# Modeled replacements in a nanobody against a bacterial archease domain

A leucine exposed on a strand marked the binding site on the target, a bacterial archease domain-containing protein. Around it lay other nonpolar side chains, several glutamates and an arginine.

Target sequence: MSANIEPIDHDADAGFEITADSLPELFRAAALGMLDIILDRRKLESRTTRLVAVENESADLLLVDFLSEILSVVQGDRFGMFDIEMGEVTEKLAIAEVSGQRGIPMDAVKTEIKQVTYHQLKTEKNKTGQWVARVIFDL

Starting nanobody: DVQLQESGGGLVQAGGSLRLSCAASGSDFDFEISGWWRQAPGKEREFVARILSDGSTGLADSVKGRFTISIDSAENTLALQMNRLKPEDTAVYYCFAFDDSSYWGQGTQVTVSS

All structures and effects on binding were computed, and none was tested experimentally. Numbering runs sequentially along each chain, not by an antibody scheme.

Initially, the binder's Phe96, Phe98, Ser102 and Trp104 surrounded that leucine, target Leu51, while its framework residues lay against target Glu85, Gly87, Glu88 and Glu97. Each mutant was made from the best design so far, called the parent, and compared with it.

1. The first mutant carried aspartates in place of Ser101 and Ser102 in the binder's CDR3 loop. Ser101 had no lasting contact, while Ser102 touched target Leu51. The pair was predicted to strengthen binding and was carried forward. Asp102 lay against target Arg50 and Leu51 and hydrogen-bonded to the Leu51 backbone, and binder Ile33 reached target Ile95. Asp101 found no partner, so Asp102, an acid beside a positive charge, seemed the likelier contributor, though neither was tried alone.

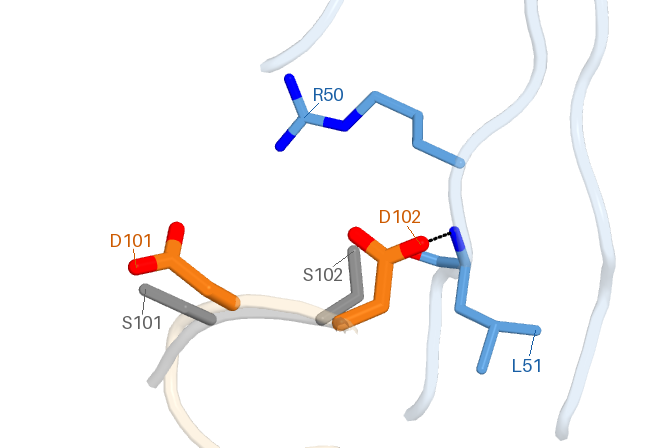
Aspartates in place of Ser101 and Ser102, with old side chains gray, new ones orange, and target Arg50 and Leu51 blue. Here and below, any dashes link polar atoms that lie close in one sampled model; a bond that most other predictions lack is treated as absent in the text.

2. Isoleucine went in place of Gly58, which grazed target Glu88 from CDR2, and glycine in place of Phe98, which covered target Leu51 and Ala53. Once both were introduced, the nanobody became a far weaker binder in the prediction. No reliable pose emerged. Stripping the nonpolar cover from Leu51 could have been costly, as could crowding at binder position 58.

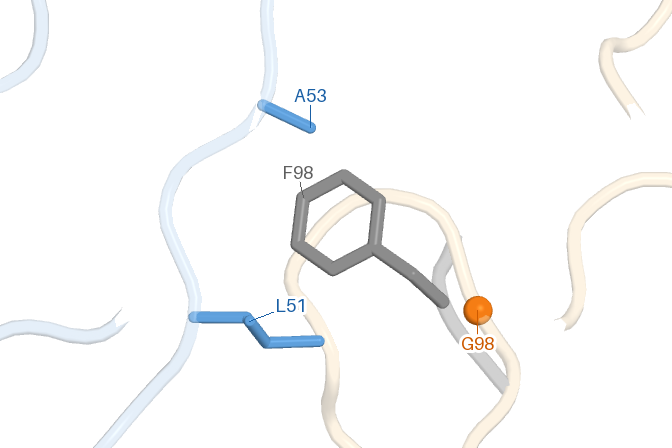
Glycine in place of Phe98, overlaid on the parent's pose beside target Leu51 and Ala53.

3. This mutant had threonine in place of Ile33, which touched target Ile95, and valine in place of the binder's Arg50, which formed a salt bridge with target Glu88 and lay across Leu93 and Ile95. Swapped into the parent, these replacements severely impaired modeled binding. The binder could not be placed with confidence. Valine has neither arginine's charge nor its reach, a plausible cause, though threonine also made a nonpolar contact more polar.

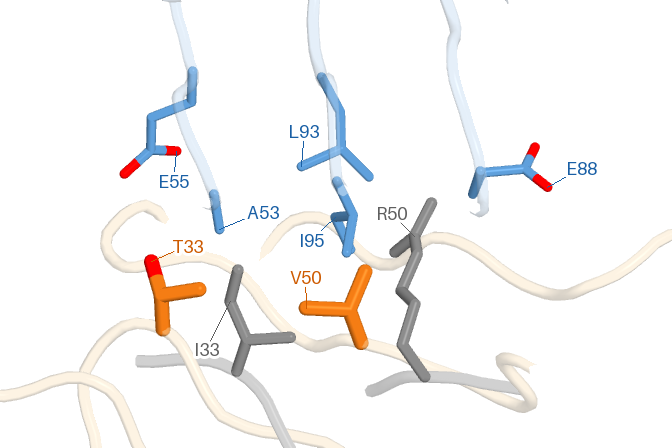
Valine and threonine in place of binder Arg50 and Ile33, with target Glu88, Leu93 and Ile95.

4. Valine in place of Phe98 and glutamate in place of Asp102 altered two neighbors of target Leu51. There was reason to expect binding neither stronger nor weaker, and the parent stayed. Val98 still touched target Leu51 and Ala53, while Glu102 kept the backbone hydrogen bond and formed a salt bridge with target Arg50. Each position apparently tolerated a new size with similar chemistry, unless opposing effects canceled.

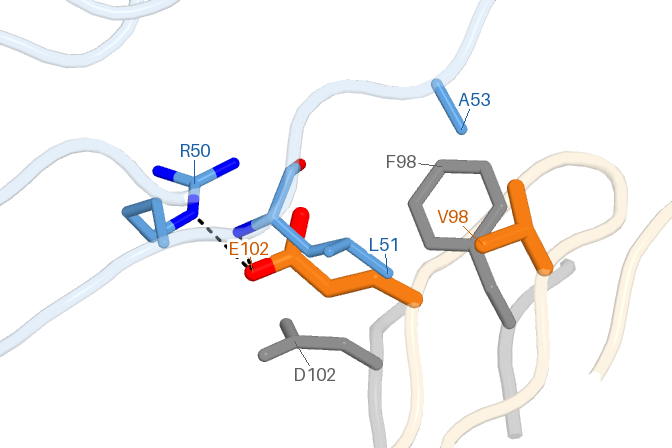
Glutamate and valine in place of Asp102 and Phe98, with target Arg50, Leu51 and Ala53.

5. Arginine went in place of Asp101, which had no steady partner, and glutamine in place of Asp102, which met target Arg50 and Leu51. With these replacements made, predicted binding went down sharply. Gln102 kept the backbone hydrogen bond but left target Arg50, and binder Ile33 and Trp37 also lost contacts. Trading the loop's two negative charges for a positive one probably suited the nearby target arginine poorly.

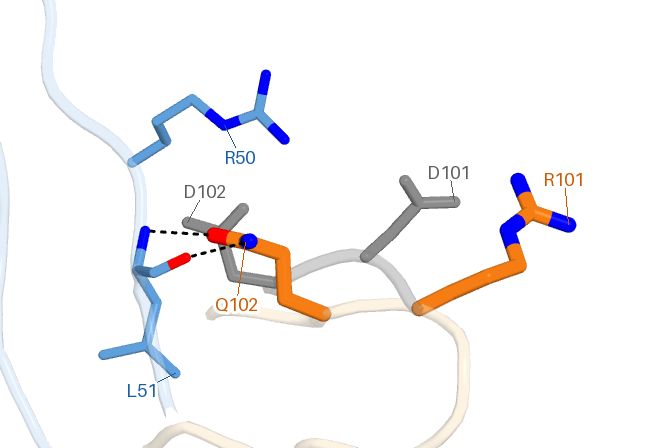
Glutamine and arginine in place of Asp102 and Asp101, with target Arg50 and Leu51.

6. Next came valine in place of Ile33, against target Ile95, and tyrosine in place of Asp102, against target Arg50 and Leu51. Together they greatly weakened computed binding. The model settled on no dependable arrangement, so blaming the exchange of a small acid for a bulky neutral ring was only a chemical guess.

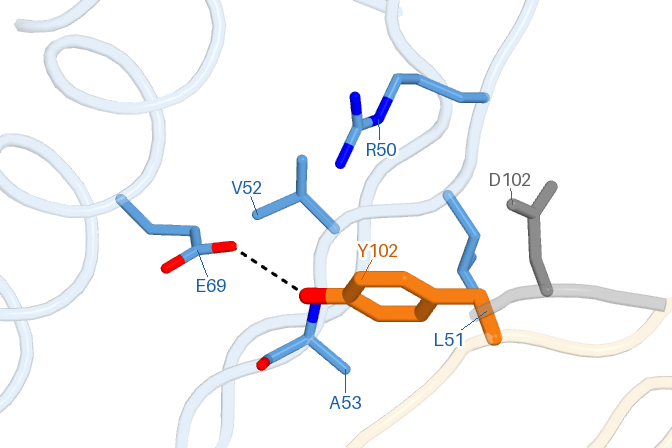
Tyrosine in place of Asp102, with target Arg50, Leu51, Val52 and Ala53.

7. Arginine went in place of Glu32, a CDR1 residue without a steady contact, and isoleucine in place of Phe98, which rested on target Leu51 and Ala53. Once these were introduced, the nanobody became a tighter predicted binder and the new parent. Arg32 formed a salt bridge with target Glu55, and Ile98 stayed on Leu51. Binder Asp102 gained a salt bridge to target Arg50, and binder Trp104 met target Glu97. Reversing a charge near Glu55 plausibly helped, although isoleucine's share could not be separated.

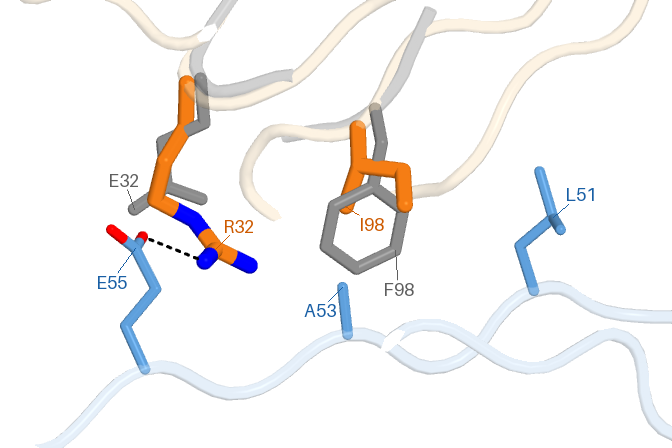
Isoleucine and arginine in place of Phe98 and Glu32, with target Leu51, Ala53 and Glu55.

8. This mutant put phenylalanine in place of binder Arg50, the partner of target Glu88, Leu93 and Ile95, and aspartate in place of Leu52, which brushed target Glu55 and Leu93. Swapped into the parent, they badly impaired predicted binding. Phe50 retained only Leu93, Asp52 sat near the like-charged Glu55, and binder Arg32 and Asp102 lost their salt bridges. Removing a positive charge and adding a negative one likely mismatched this acidic surface.

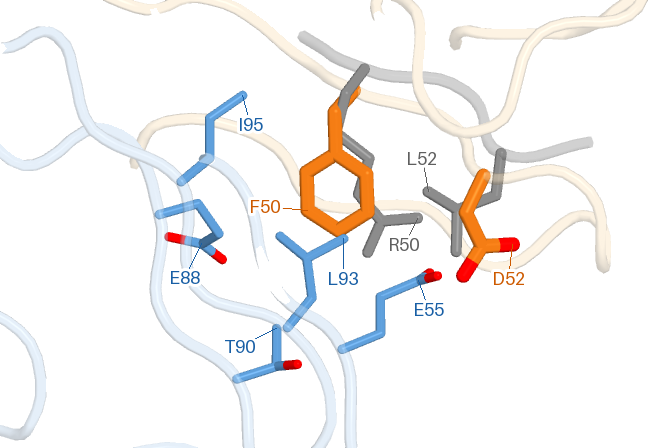
Phenylalanine and aspartate in place of binder Arg50 and Leu52, with target Glu55, Glu88, Leu93 and Ile95.

9. Tryptophan went in place of Arg32, which paired with target Glu55, and leucine in place of Gly58, at the edge of target Glu88. There was reason to expect much weaker binding. Trp32 lay on target Ala53 and Glu55, and Leu58 on Glu88, but the binder shifted, and its Phe47, Arg50 and Asp102 lost interactions. The added bulk may have pushed it out of position.

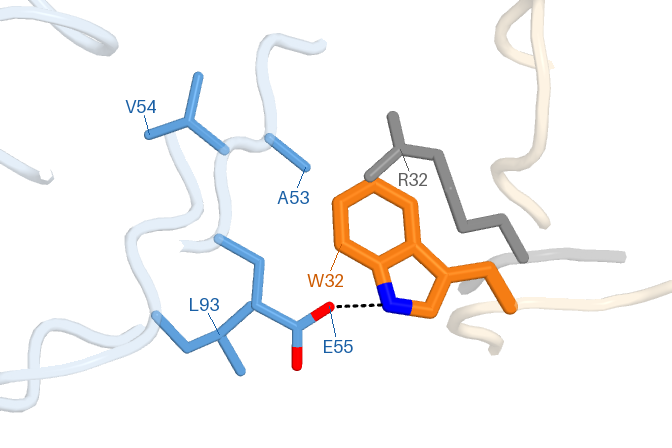
Tryptophan in place of Arg32, with target Ala53 and Glu55.

10. The same sites, beside target Glu55 and Glu88, received histidine in place of Arg32 and methionine in place of Gly58. With both made, modeled binding fell steeply. The pose was too uncertain to read. Histidine, short and mostly neutral, may have substituted poorly for arginine, and methionine may have lacked room.

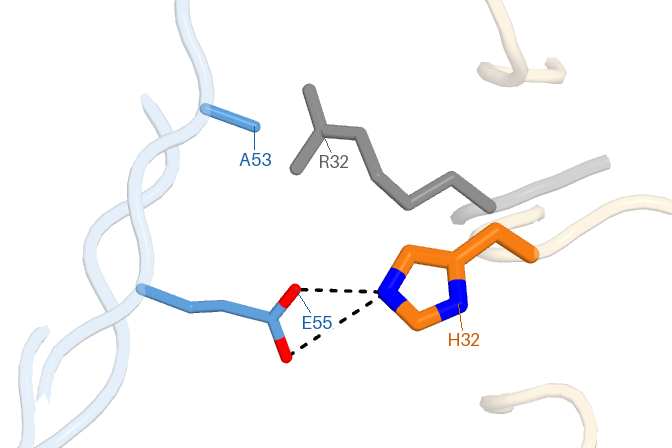
Histidine in place of Arg32, with target Ala53 and Glu55.

11. Valine went in place of Ile33, now only skimming target Ala53, Glu55, Leu93 and Ile95, and arginine in place of Ser53, which had no stable contact. The pair strengthened predicted binding, and this mutant became the parent. Val33 settled on target Ala53, and binder Arg32 traded its salt bridge for a hydrogen bond to that alanine's backbone. Binder Ile98 reached target Val52, and binder Trp104 hydrogen-bonded to target Thr49. The smaller valine may have allowed a closer fit, while Arg53, still without a partner, may have attracted the acidic surface from a distance.

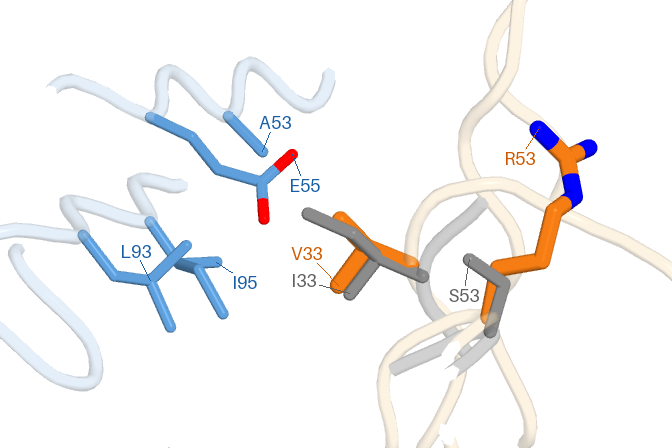
Valine and arginine in place of Ile33 and Ser53, with target Ala53, Glu55, Leu93 and Ile95.

12. Aspartate in place of Gly58 and glutamine in place of Tyr103 changed residues that only brushed target Glu88 and Leu51, respectively. Once they were introduced, the nanobody was predicted to become a far weaker binder. No trustworthy pose remained. Aspartate might have repelled Glu88, or either replacement might have disturbed the binder's own shape.

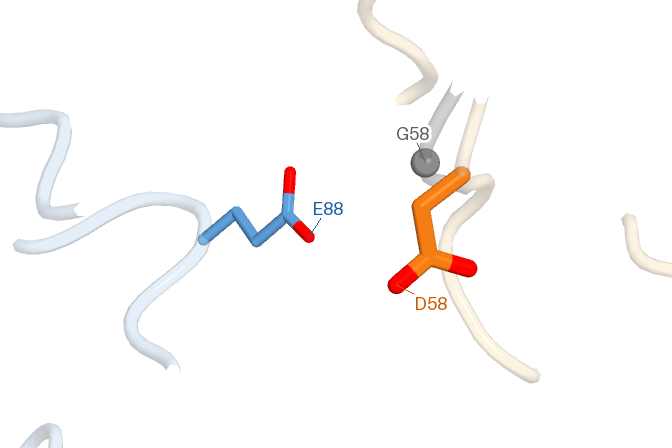
Aspartate in place of Gly58, with target Glu88.

13. Threonine went in place of Asp28, which had no regular target contact, and leucine in place of Ile98, which spanned target Leu51, Val52 and Ala53. Swapped into the parent, they impaired computed binding. Leu98 missed Val52, binder Val33 left Ala53, and binder Asp102 lost its salt bridge. Leucine branches farther from the backbone than isoleucine, which perhaps fitted this strand less well.

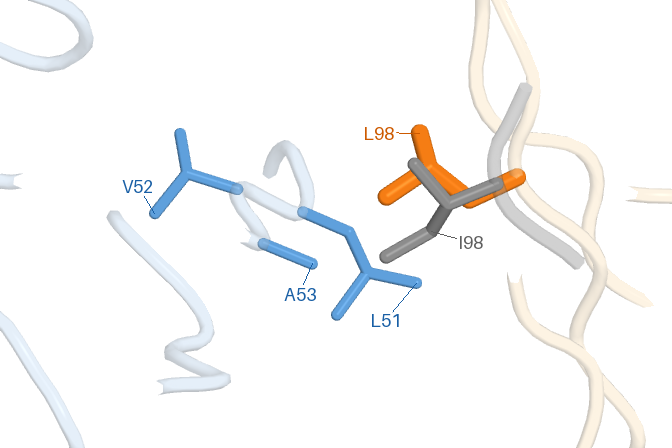
Leucine in place of Ile98, with target Leu51, Val52 and Ala53.

14. This mutant had methionine in place of binder Arg50, which paired with target Glu88, and tyrosine in place of Gly58, which grazed the same glutamate. There was reason to expect far weaker binding. Met50 still lay on target Leu93 and Ile95, and Tyr58 reached Leu93, but the salt bridge was gone, and binder Val33, Ile98 and Trp104 lost contacts. Nonpolar packing apparently could not replace the charge pair, though tyrosine may also have hurt.

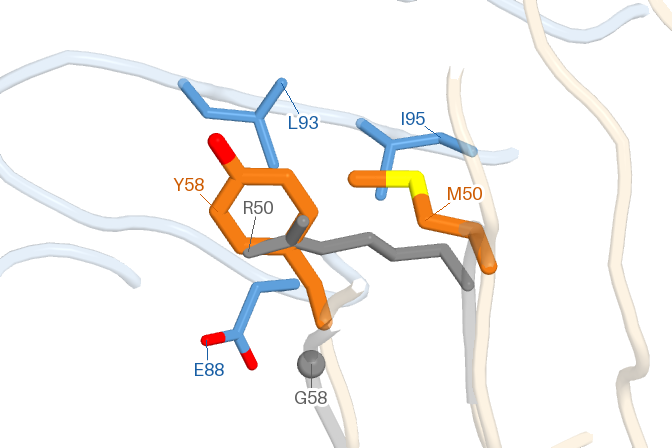
Methionine and tyrosine in place of binder Arg50 and Gly58, with target Glu88, Leu93 and Ile95.

15. Isoleucine went in place of Leu52, now resting on target Leu93, and leucine in place of Phe96, on target Leu51. With these made, predicted binding dropped greatly. The model offered no credible pose, so contacts could not explain why such conservative replacements cost so much.

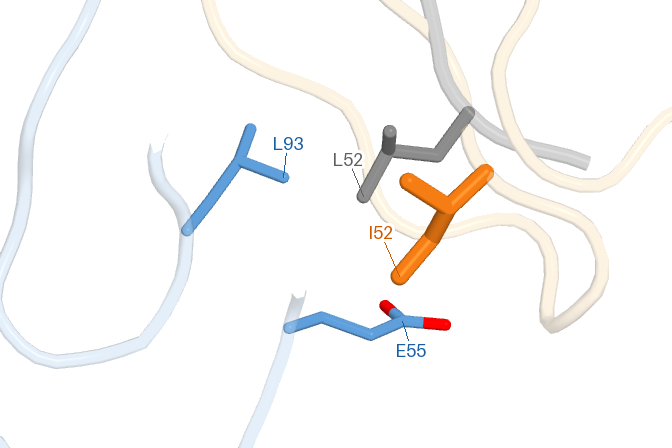
Isoleucine in place of Leu52, with target Glu55 and Leu93.

16. Tyrosine in place of Phe96 accompanied leucine in place of Ile98, both at sites touching target Leu51. The combination greatly weakened modeled binding. Both new residues still met Leu51, and the lost contacts matched those of mutant 13, leaving the larger drop unexplained. Tyrosine's hydroxyl may have been costly to bury in nonpolar surroundings.

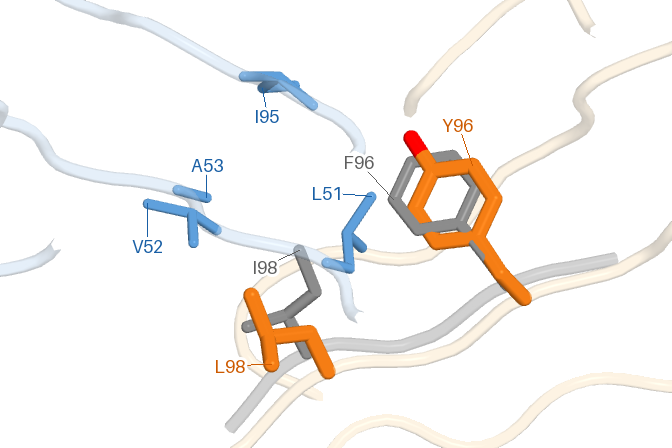
Leucine and tyrosine in place of Ile98 and Phe96, with target Leu51, Val52, Ala53 and Ile95.

17. Isoleucine went in place of Val33, which touched target Ala53, and leucine in place of Ile98, which lay along target Leu51 to Ala53. Once both were introduced, the nanobody became a weaker predicted binder. Ile33 made only glancing contact, and Leu98 again missed target Val52. Binder Arg32 exchanged its backbone hydrogen bond for the earlier salt bridge, while binder Asp102 lost its own bridge. The recurring losses suggested a poorer fit for leucine, although it was never tried alone.

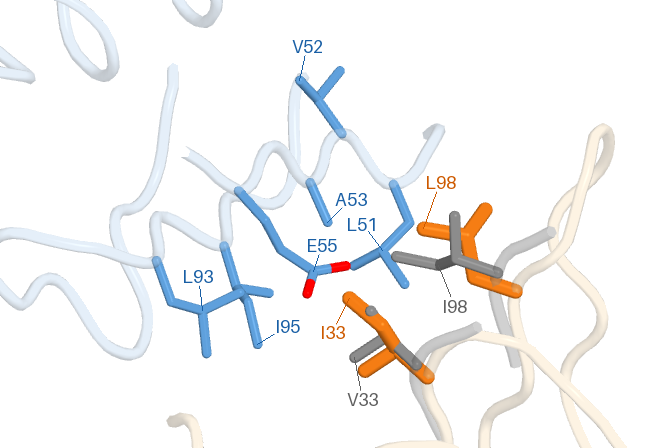
Leucine and isoleucine in place of Ile98 and Val33, with target Leu51, Val52, Ala53 and Glu55.

The best design was mutant 11, predicted to bind far better than the starting nanobody. It had accumulated Arg32, Val33, Arg53, Ile98, Asp101 and Asp102.

Final sequence: DVQLQESGGGLVQAGGSLRLSCAASGSDFDFRVSGWWRQAPGKEREFVARILRDGSTGLADSVKGRFTISIDSAENTLALQMNRLKPEDTAVYYCFAIDDDDYWGQGTQVTVSS

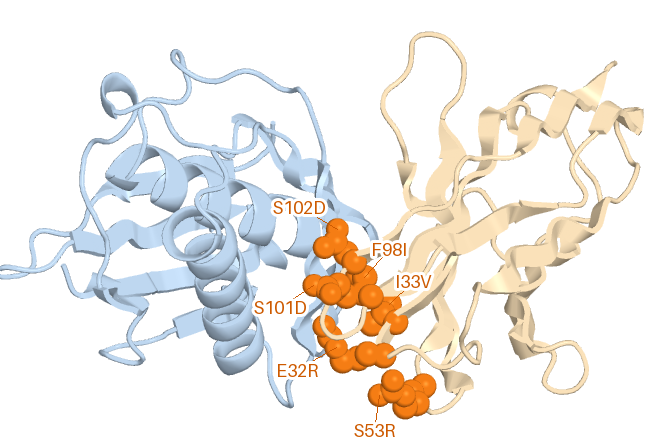
The final complex, with the target pale blue, the binder pale orange and side chains that differ from the start as orange spheres.

The predictions favored a fitted nonpolar cover over target Leu51, made of binder Phe96, Trp104 and preferably isoleucine at 98. Beside it, a small Val33 met target Ala53, and binder Leu52 met target Leu93. Complementary charges surrounded this center: an acid at binder 102 faced target Arg50 and bonded to the Leu51 backbone, binder Arg50 paired with target Glu88, and binder Arg32 reached either target Glu55 or the Ala53 backbone. Framework residues Trp37, Arg45 and Phe47 carried the remaining interface but were never varied.

The predictions disfavored mutants that removed those charges, added an acid near the target's glutamates, altered Phe96, put glycine or leucine at 98, or gave Gly58 a side chain. Because replacements always came in pairs, the firmest warnings were the recurring ones: avoid losing binder Arg50, the acid at 102 or the glycine at 58, and avoid treating leucine and isoleucine as interchangeable at 98.